Minibinder substitutions against HU-beta

A phenylalanine on a strand, flanked by other greasy side chains, marks the binding site on the DNA-binding protein HU-beta from Desulfovibrionales. The binder is a 71-residue miniprotein with two helices and a tail loop. All structures and binding changes here come from computer predictions, and none is measured.

Target: MCALAKIITTPREEDVTVTKAELVERIAEKANLTKANAERSLNAFLESVQDVLVAEGKLTLTGFGTFVVEERKERLGRNPQSGDPIIIPETKVVKFRPGKLLKEAVK

Starting binder: MTEEEALRLIEAAGERYVATLLEIARRNAGTEEGRRRTEAATTAFFYRVMNVIDEALASRGLPPPRHYPFF

Predicted complex (target, then binder):
């Protein structure tokens, strides 16, 4: 059964892109880590990004940008067609603000 | 592609990424599917940013950069 689990990654080599494997290699090189340790670190980073955004609503990667989750308070409104009072529920608004290095890269 | 247009595309990609992460956390937190979806969403986001950078530079006759801002 292990052989079946291996087969089916359909790589898109002709669409050369930055992949998780390439990112892992760069991390290993820059941080002087083994690939195994770099991969564990990347996985922990990805999970931590999600955790931070859920818990704190904001994550800043200096130079790259800021991920933001803003909450809009529940409030009272009116149905514009009927005029009936309605409750507009609490909502989340997401934003990404590019940082300086990212802005410079597109100049 | 202008600088302003490129930044707008990158902002939209980042907004979509954050929204996706929140959805995964709500529906798939702590599962193997959630982990796979997070990896895919993150890869797609960085890939989109790189492609926007490449396209913006190409529109000015410039090659892709040696270093992207997150490497």
């Amino acid at each position: 059964m292990c052989a079946l689990a291996k087969i089916i990654t359909t790589p898109r080599e002709e669409d050369v892109t930055v992949t998780k494997a390439e990112l892992v290699e760069r991390i290993a090189e820059k941080a002087n880590l083994t690939k195994a340790n770099a991969e564990r670190s990347l996985n922990a980073f990805l999970e931590s990004v999600q955790d931070v955004l859920v818990a704190e609503g904001k994550l800043t990667l200096t130079g790259f940008g800021t991920f933001v989750v803003e909450e809009r308070k529940e409030r009272l409104g009116r149905n514009p067609q009927s005029g009936d009072p309605i409750i507009i529920p609490e909502t989340k608004v997401v934003k990404f603000r590019p940082g300086k290095l990212l802005k410079e890269a597109v100049k | 592609m202008t600088e302003e247009e490129a930044l707008r595309l990158i902002e939209a990609a980042g907004e979509r990424y954050v929204a996706t992460l929140l959805e995964i956390a709500r529906r798939n937190a702590g599962t193997e599917e959630g982990r796979r979806r997070t990896e895919a969403a993150t890869t797609a986001f960085f890939y989109r940013v790189m492609n926007v950078i490449d396209e913006a530079l190409a529109s000015r006759g410039l090659p892709p950069p040696r270093h992207y801002p997150f490497f």

That phenylalanine is the target's Phe67, contacted by Tyr17 and Val18 on the binder's first helix and Phe45 on its second. Each mutant is built from and compared with the baseline, the best design so far. Substitutions are always in the binder.

The first mutant is Glu15→Asp/Ala25→Leu, both on the first helix. Glu15 lies against target Val94 and Lys95, and Ala25 against target Gln50. The modelled interaction gets much weaker, and no reliable bound arrangement emerges. A shorter acid may fall short of the strand, or leucine may crowd Gln50, but the pair cannot be separated here.

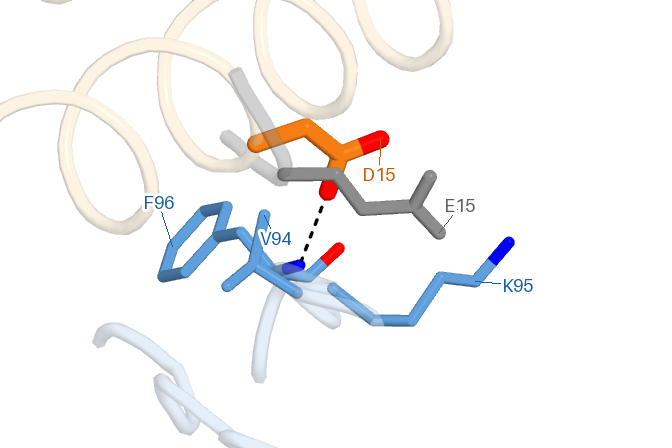
Glu15→Asp near target Val94, Lys95 and Phe96, with the old side chain gray, the new one orange and target residues blue. Throughout, dashed lines are the polar contacts of just the one model drawn; a bond that most other predictions lack is treated as absent in the text.

Glu15→Ile/Glu39→Asp alters that same glutamate and one on the second helix, which touches target Leu46 and forms a salt bridge with target Lys20. The pair is predicted to diminish binding. Ile15 keeps its neighbors and Asp39 keeps the bridge, but Asp39 no longer reaches Leu46. The binder's Ile10 and Phe45 also lose target Leu102 and Phe96, respectively, so looser hydrophobic packing may be the cost.

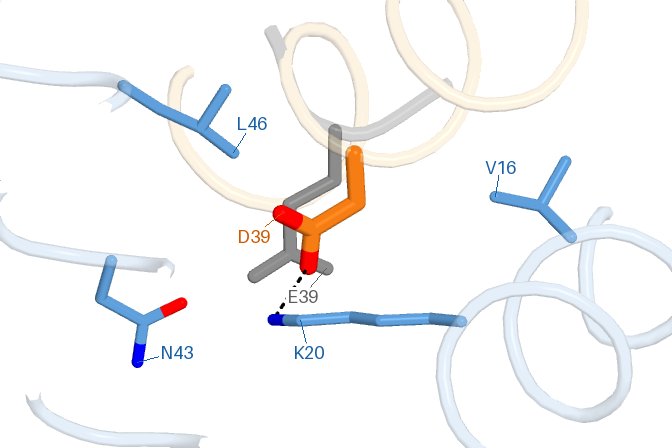
Glu39→Asp with target Val16, Lys20, Asn43 and Leu46.

Leu22→Phe/Ile24→Phe/Phe46→Thr/Tyr47→Phe spans both helices. Leu22 rests on target Val69, Ile24 grazes target Gln50, Phe46 meets target Phe64, and Tyr47 sits by target Thr17. The modelled interaction gets far weaker, without a dependable pose. Added bulk on the first helix and a lost aromatic contact on the second are both plausible causes.

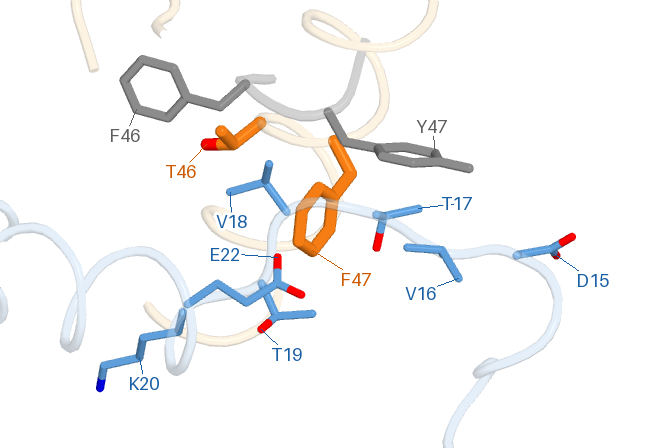
Tyr47→Phe and Phe46→Thr, overlaid on the baseline pose beside target Thr17, Val18 and Thr19.

Ala19→Ser/Ala56→Phe replaces two alanines that only brush the target, at Val94 and Val106 respectively. Predicted binding is essentially unchanged, and the baseline stays. Phe56 settles against target Val106 and Lys107, but binder Arg60 loses its hydrogen bond to the Val106 backbone and its packing with Lys107. The gain and losses may cancel.

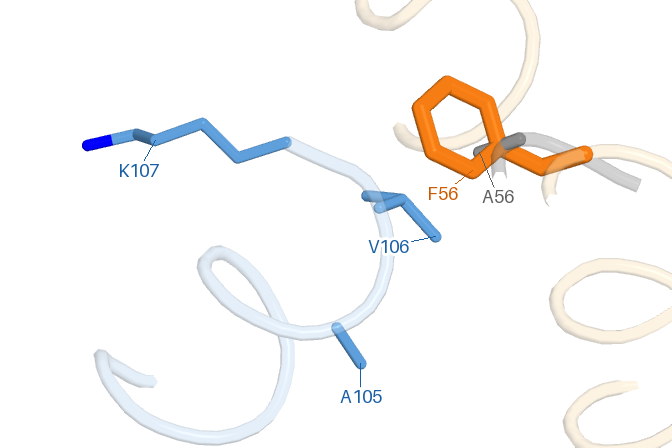
Ala56→Phe with target Ala105, Val106 and Lys107.

Tyr47→Met changes only the second-helix residue beside target Thr17. It is predicted to boost binding, and this mutant becomes the baseline. Met47 contacts target Val18 and Arg26. Elsewhere, binder Tyr17 and Thr42 gain target Phe45 and binder Leu21 gains target Val49, although some other packing is lost. A flexible, nonpolar chain probably fits this stretch better than a rigid ring.

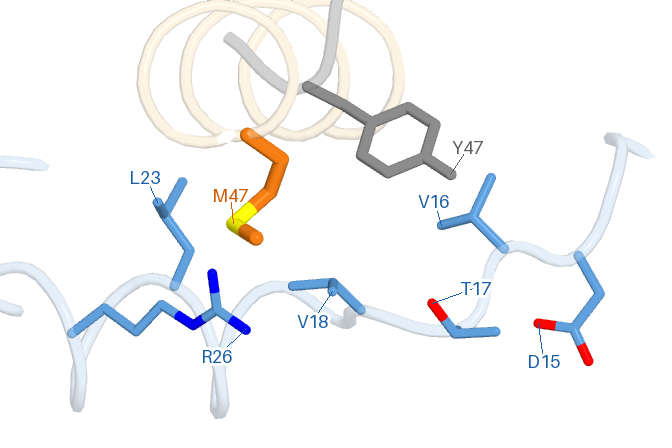
Tyr47→Met with target Thr17, Val18, Leu23 and Arg26.

Glu15→Asp now appears alone, shortening the side chain that lies along target Val94 and Lys95. The modelled interaction gets weaker. Asp15 keeps Lys95 and hydrogen bonds to the backbone of target Phe96, but loses Val94. The charge is the same, so glutamate's extra reach seems worth more than the new bond.

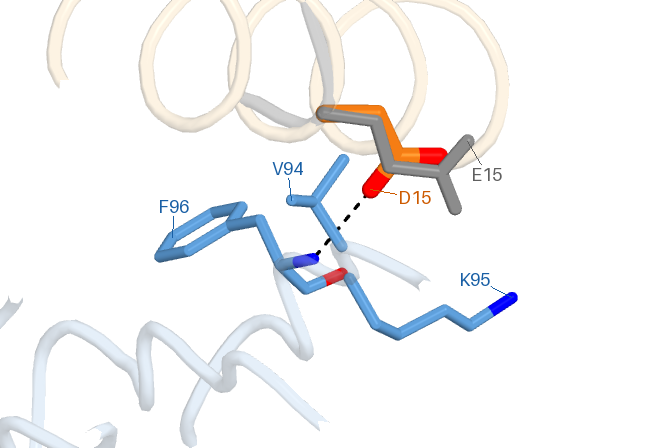
Glu15→Asp with target Val94, Lys95 and Phe96.

In Val18→Ala/Thr43→Ile, the original valine sits against target Phe67 and Val94, and the second-helix threonine against target Leu23. The combination is predicted to diminish binding. Ala18 retains both neighbors, Ile43 moves to target Thr19 and Lys20, and binder His67 gains a hydrogen bond to the backbone of target Lys30. These contacts offer no clear explanation.

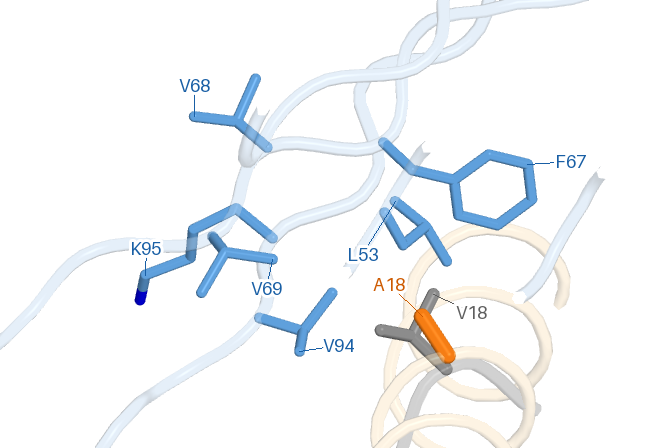
Val18→Ala with target Leu53, Phe67, Val69 and Val94.

Val18→Lys/Tyr68→Trp pairs that valine, between target Phe67 and Val94, with a tail tyrosine that touches target Lys30 and shares a backbone hydrogen bond with it. The modelled interaction gets much weaker, and the binder finds no convincing placement. Burying a charge among hydrophobic side chains is a likely penalty, though the tryptophan may contribute.

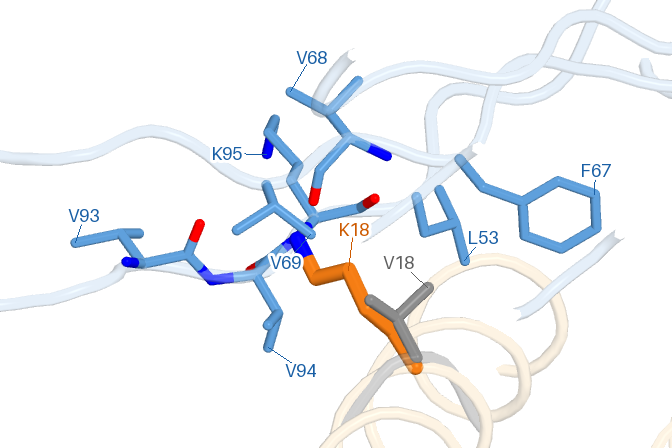
Val18→Lys, overlaid on the baseline pose among target Leu53, Phe67 and Val94.

The next mutant is Leu22→Phe/Arg60→Asn/Pro65→Val/Phe70→Tyr. Leu22 contacts target Val69, and Arg60 hydrogen bonds to the backbone of target Val106 and Lys107. In the tail, Pro65 makes a backbone hydrogen bond to target Lys30, and Phe70 meets target Phe64. The set is predicted to diminish binding sharply, leaving no trustworthy pose. Phe22 is shared with an earlier mutant that fared similarly, which makes it a suspect without isolating it.

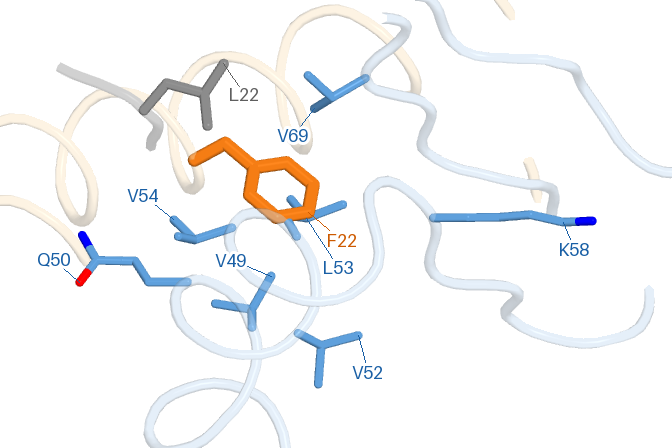
Leu22→Phe, overlaid on the baseline pose near target Leu53, Val54 and Val69.

Asn51→Ser trims a second-helix residue that just skims target Arg26. The modelled interaction gets weaker. Ser51 has no lasting contact, and packing reshuffles: binder Tyr17, Leu21 and Val49 lose target Phe45, Val49 and Phe64, respectively, while other contacts form. The asparagine may help seat the binder, since its own light touch explains little.

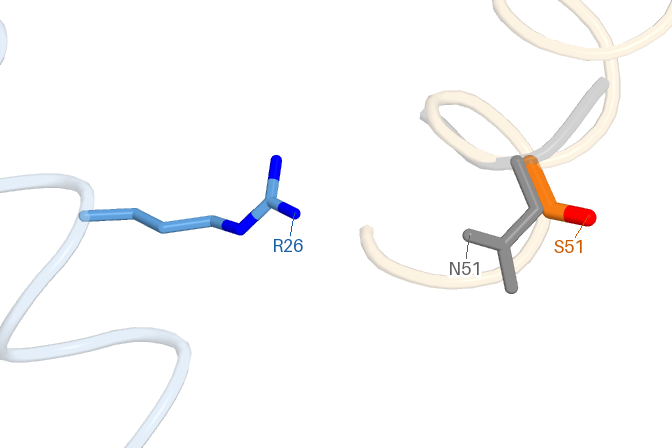
Asn51→Ser beside target Arg26.

Leu22→Asn puts a polar side chain of similar size where leucine rests on target Val69. This single substitution is predicted to diminish binding greatly. Asn22 only grazes target Val69 and Lys92, and a new contact between binder Leu21 and target Leu53 does not compensate. An amide probably loses water here without matching leucine's hydrophobic fit.

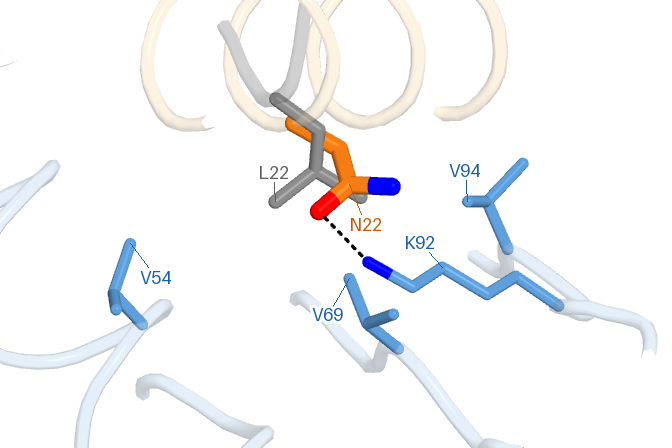
Leu22→Asn with target Val54, Val69, Lys92 and Val94.

Thr38→Arg/Thr42→Ala/Val52→Leu/Leu57→Arg reworks the second helix. Thr38 lightly touches target Leu46, Val49 and Gln50, while Thr42 lies against target Phe45 and Leu46. Val52 has no persistent partner, and Leu57 skims target Ala105 through Lys107. The modelled interaction gets stronger, and all four substitutions enter the baseline. The pose shifts, with Arg38 reaching target Glu47 and Gln50, Ala42 keeping Leu46, and binder Val18 and Phe45 regaining target Leu53 and Phe96. Leu52 and Arg57 contact little or nothing. The new seating may outweigh binder Arg35 approaching the like-charged target Lys20, but no one substitution can be credited yet.

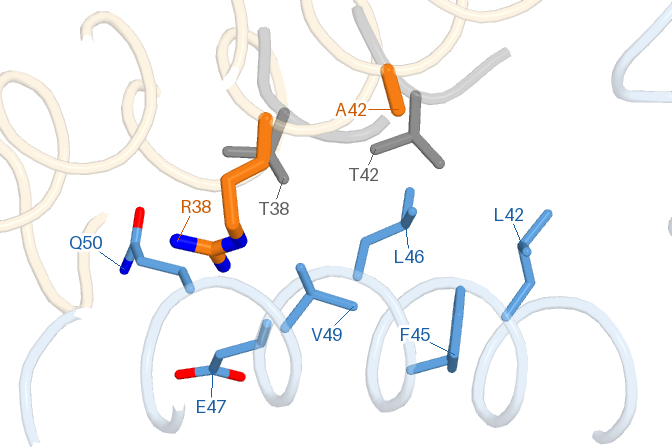
Thr38→Arg and Thr42→Ala with target Phe45, Leu46, Glu47 and Gln50.

Arg38→Thr reverses just one of those changes, removing the side chain that extends to target Glu47 and Gln50. The reversal is predicted to diminish binding. Thr38 contacts only target Leu46, and the decline comes even though binder Arg35 is no longer close to target Lys20. Arginine therefore contributes in this background, probably because its length and positive charge suit an acidic, polar patch.

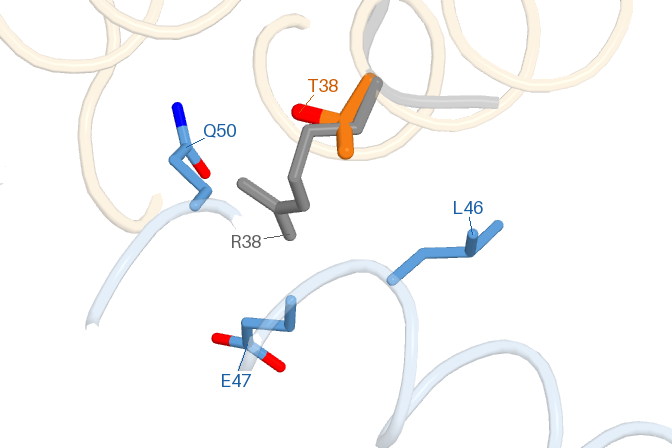
Arg38→Thr with target Leu46, Glu47 and Gln50.

Glu11→Gln/Arg38→Trp/Met50→Ile/Phe71→Tyr touches both helices and the tail. Glu11 lies against target Pro98, Arg38 against target Glu47 and Gln50, and Phe71 against target Phe45 and Leu61. Met50 has no regular contact. The modelled interaction gets much weaker. Gln11 keeps Pro98, and Ile50 brushes target Leu23. Trp38 contacts target Asn43, Leu46 and Glu47 but leaves Gln50, while Tyr71 moves to target Leu23, Arg26 and Lys30, hydrogen bonding to Arg26. Losing the arginine and displacing the tail from hydrophobic partners may both cost.

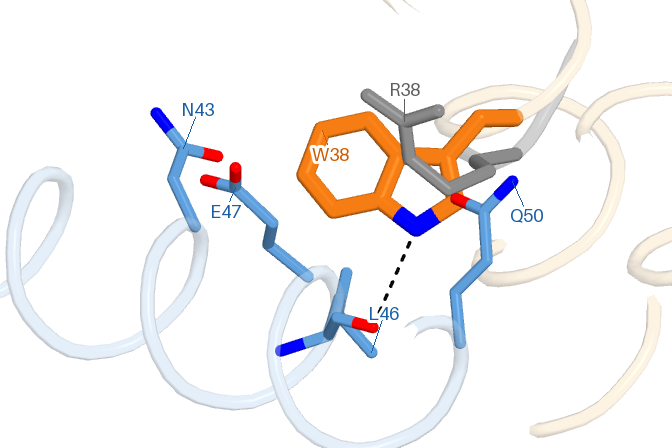
Arg38→Trp with target Asn43, Leu46, Glu47 and Gln50.

Thr43→Ile/Asp54→Asn changes two second-helix residues with no stable target contact in this baseline. The pair is predicted to boost binding and is carried forward. Ile43 lies along target Lys20, and Asn54 grazes target Glu14 and Val16. Binder Arg38 and the Leu21 backbone now hydrogen bond to target Gln50, and binder Asn51 to the backbone of target Val16. Removing a negative charge near the acidic loop may help, as may the added packing, though Ile43 also appeared in an earlier mutant that fell behind.

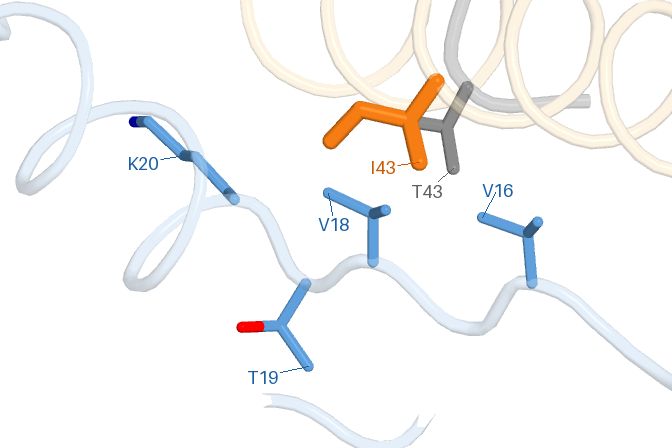
Thr43→Ile with target Val16, Val18, Thr19 and Lys20.

Ala29→Gly removes a methyl group that brushes target Gln50 from the loop between the helices. The modelled interaction holds about steady, and the baseline is kept. Gly29 makes no lasting contact, and binder Arg38 slips off target Leu46. This edge of the interface seems to contribute little.

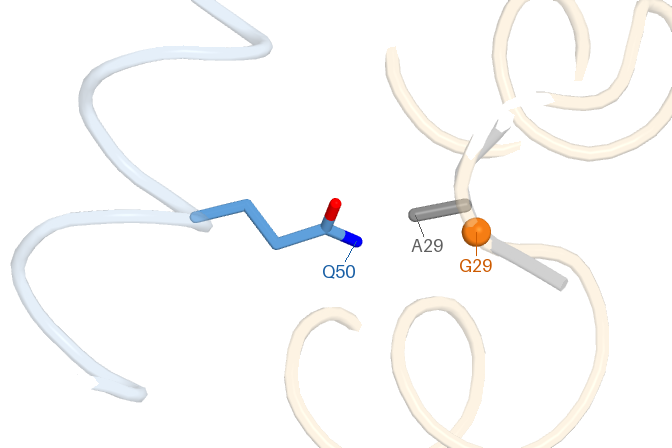
Ala29→Gly beside target Gln50.

Val18→Ala/Ala29→Gly combines that loop change near target Gln50 with a trim of the valine touching target Leu53, Phe67 and Val94. Predicted binding stays about level, so neither substitution is adopted. Ala18 loses Leu53, but binder Leu22 picks up target Leu53 and Val54, and binder Leu21 gains target Val49. The hydrogen bonds to Gln50 disappear. Neighboring leucines may make up for the smaller side chain, so alanine appears tolerable in this background.

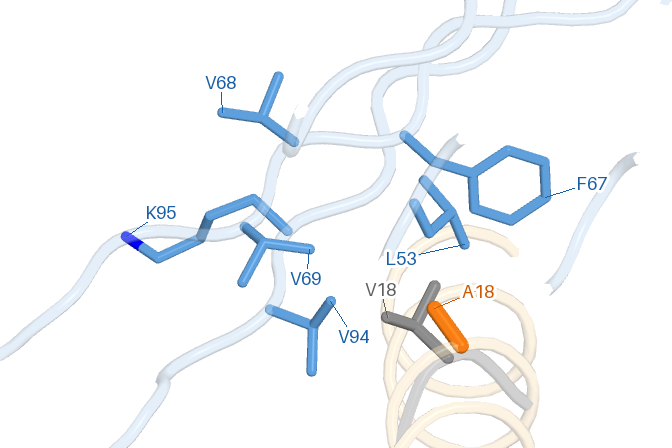
Val18→Ala with target Leu53, Phe67, Val69 and Val94.

Glu11→Arg/Ala25→Met reverses a charge beside target Pro98 and enlarges the residue facing target Gln50. Together they are predicted to diminish binding steeply. Arg11 keeps Pro98 and Met25 adds target Val54, while binder Asn51 loses its hydrogen bond to target Val16. The contacts hardly account for so large a drop. Repulsion from nearby target lysines and crowding at position 25 are both possible.

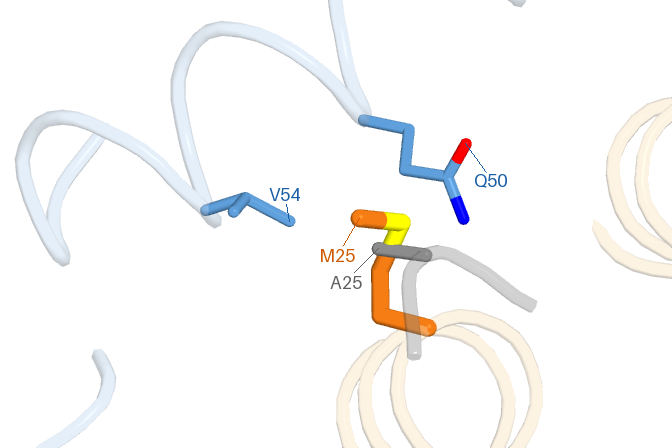
Ala25→Met with target Gln50 and Val54.

Glu15→Thr/Tyr17→Met/Val18→Gln/Pro69→Asp alters the first helix and the tail. Glu15 contacts target Val94 and Lys95, Tyr17 target Phe67, and Val18 target Leu53, Phe67 and Val94. Pro69 nestles against target Leu101, Leu102 and Ala105. The modelled interaction gets far weaker, with no credible bound structure. Polar or charged groups in two hydrophobic patches are a likely cause, though no substitution is isolated.

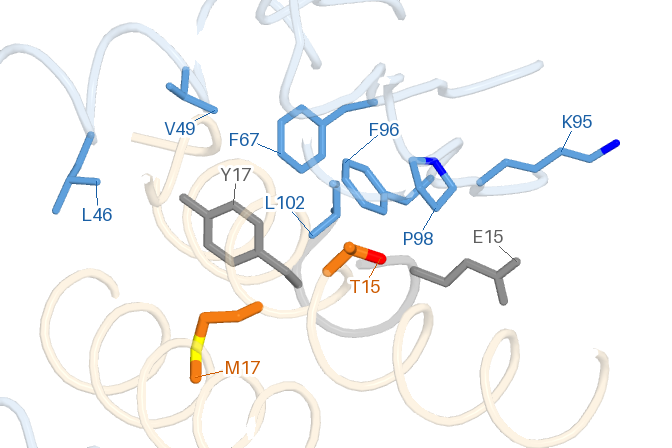
Tyr17→Met and Glu15→Thr, overlaid on the baseline pose near target Phe67, Lys95 and Phe96.

The best design overall is the baseline carrying Thr38→Arg/Thr42→Ala/Thr43→Ile/Tyr47→Met/Val52→Leu/Asp54→Asn/Leu57→Arg. Its modelled interaction is much stronger than that of the starting binder, and its interface is predicted with confidence.

Final binder: MTEEEALRLIEAAGERYVATLLEIARRNAGTEEGRRRREAAAIAFFMRVMNLINEARASRGLPPPRHYPFF

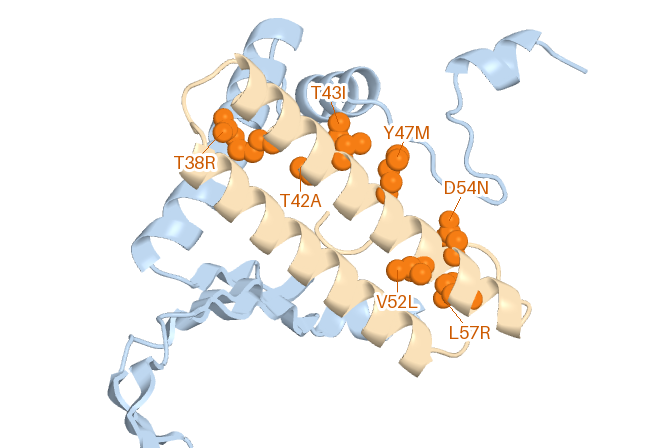
The whole final complex, with the target pale blue, the binder pale orange and side chains that differ from the start as orange spheres.

The predictions favor a binder that covers the target's hydrophobic surface with nonpolar side chains. Binder Tyr17, Val18 and Phe45 surround target Phe67, and binder Leu22 covers target Val69. Binder Leu7, Ile10, Ile53 and Pro69 contact the region from target Phe96 to Val106, and binder Phe70 meets target Leu61 and Phe64. Of these, only Leu22 is tested alone, and it appears to need an aliphatic side chain. Position 18 can shrink to alanine in at least one background.

Around that core, the predictions favor reach: glutamate at binder position 15 along target Val94 and Lys95, arginine at 38 for target Glu47 and Gln50, flexible methionine at 47 by target Thr17 and Val18, and asparagine at 51, which ends up bonded to the target Val16 backbone. Binder Glu39 and Ile43 meet target Lys20, with a neutral residue at 54 near the acidic loop, although their separate contributions are unknown.

The clearest things to avoid are a polar residue at binder position 22 and shorter side chains at 15, 38 or 51. Polar or charged residues at 18 and 69, bulk at 22 and 25, and loss of the acid at 11 also accompany much weaker predicted binding, but only in combination with other substitutions.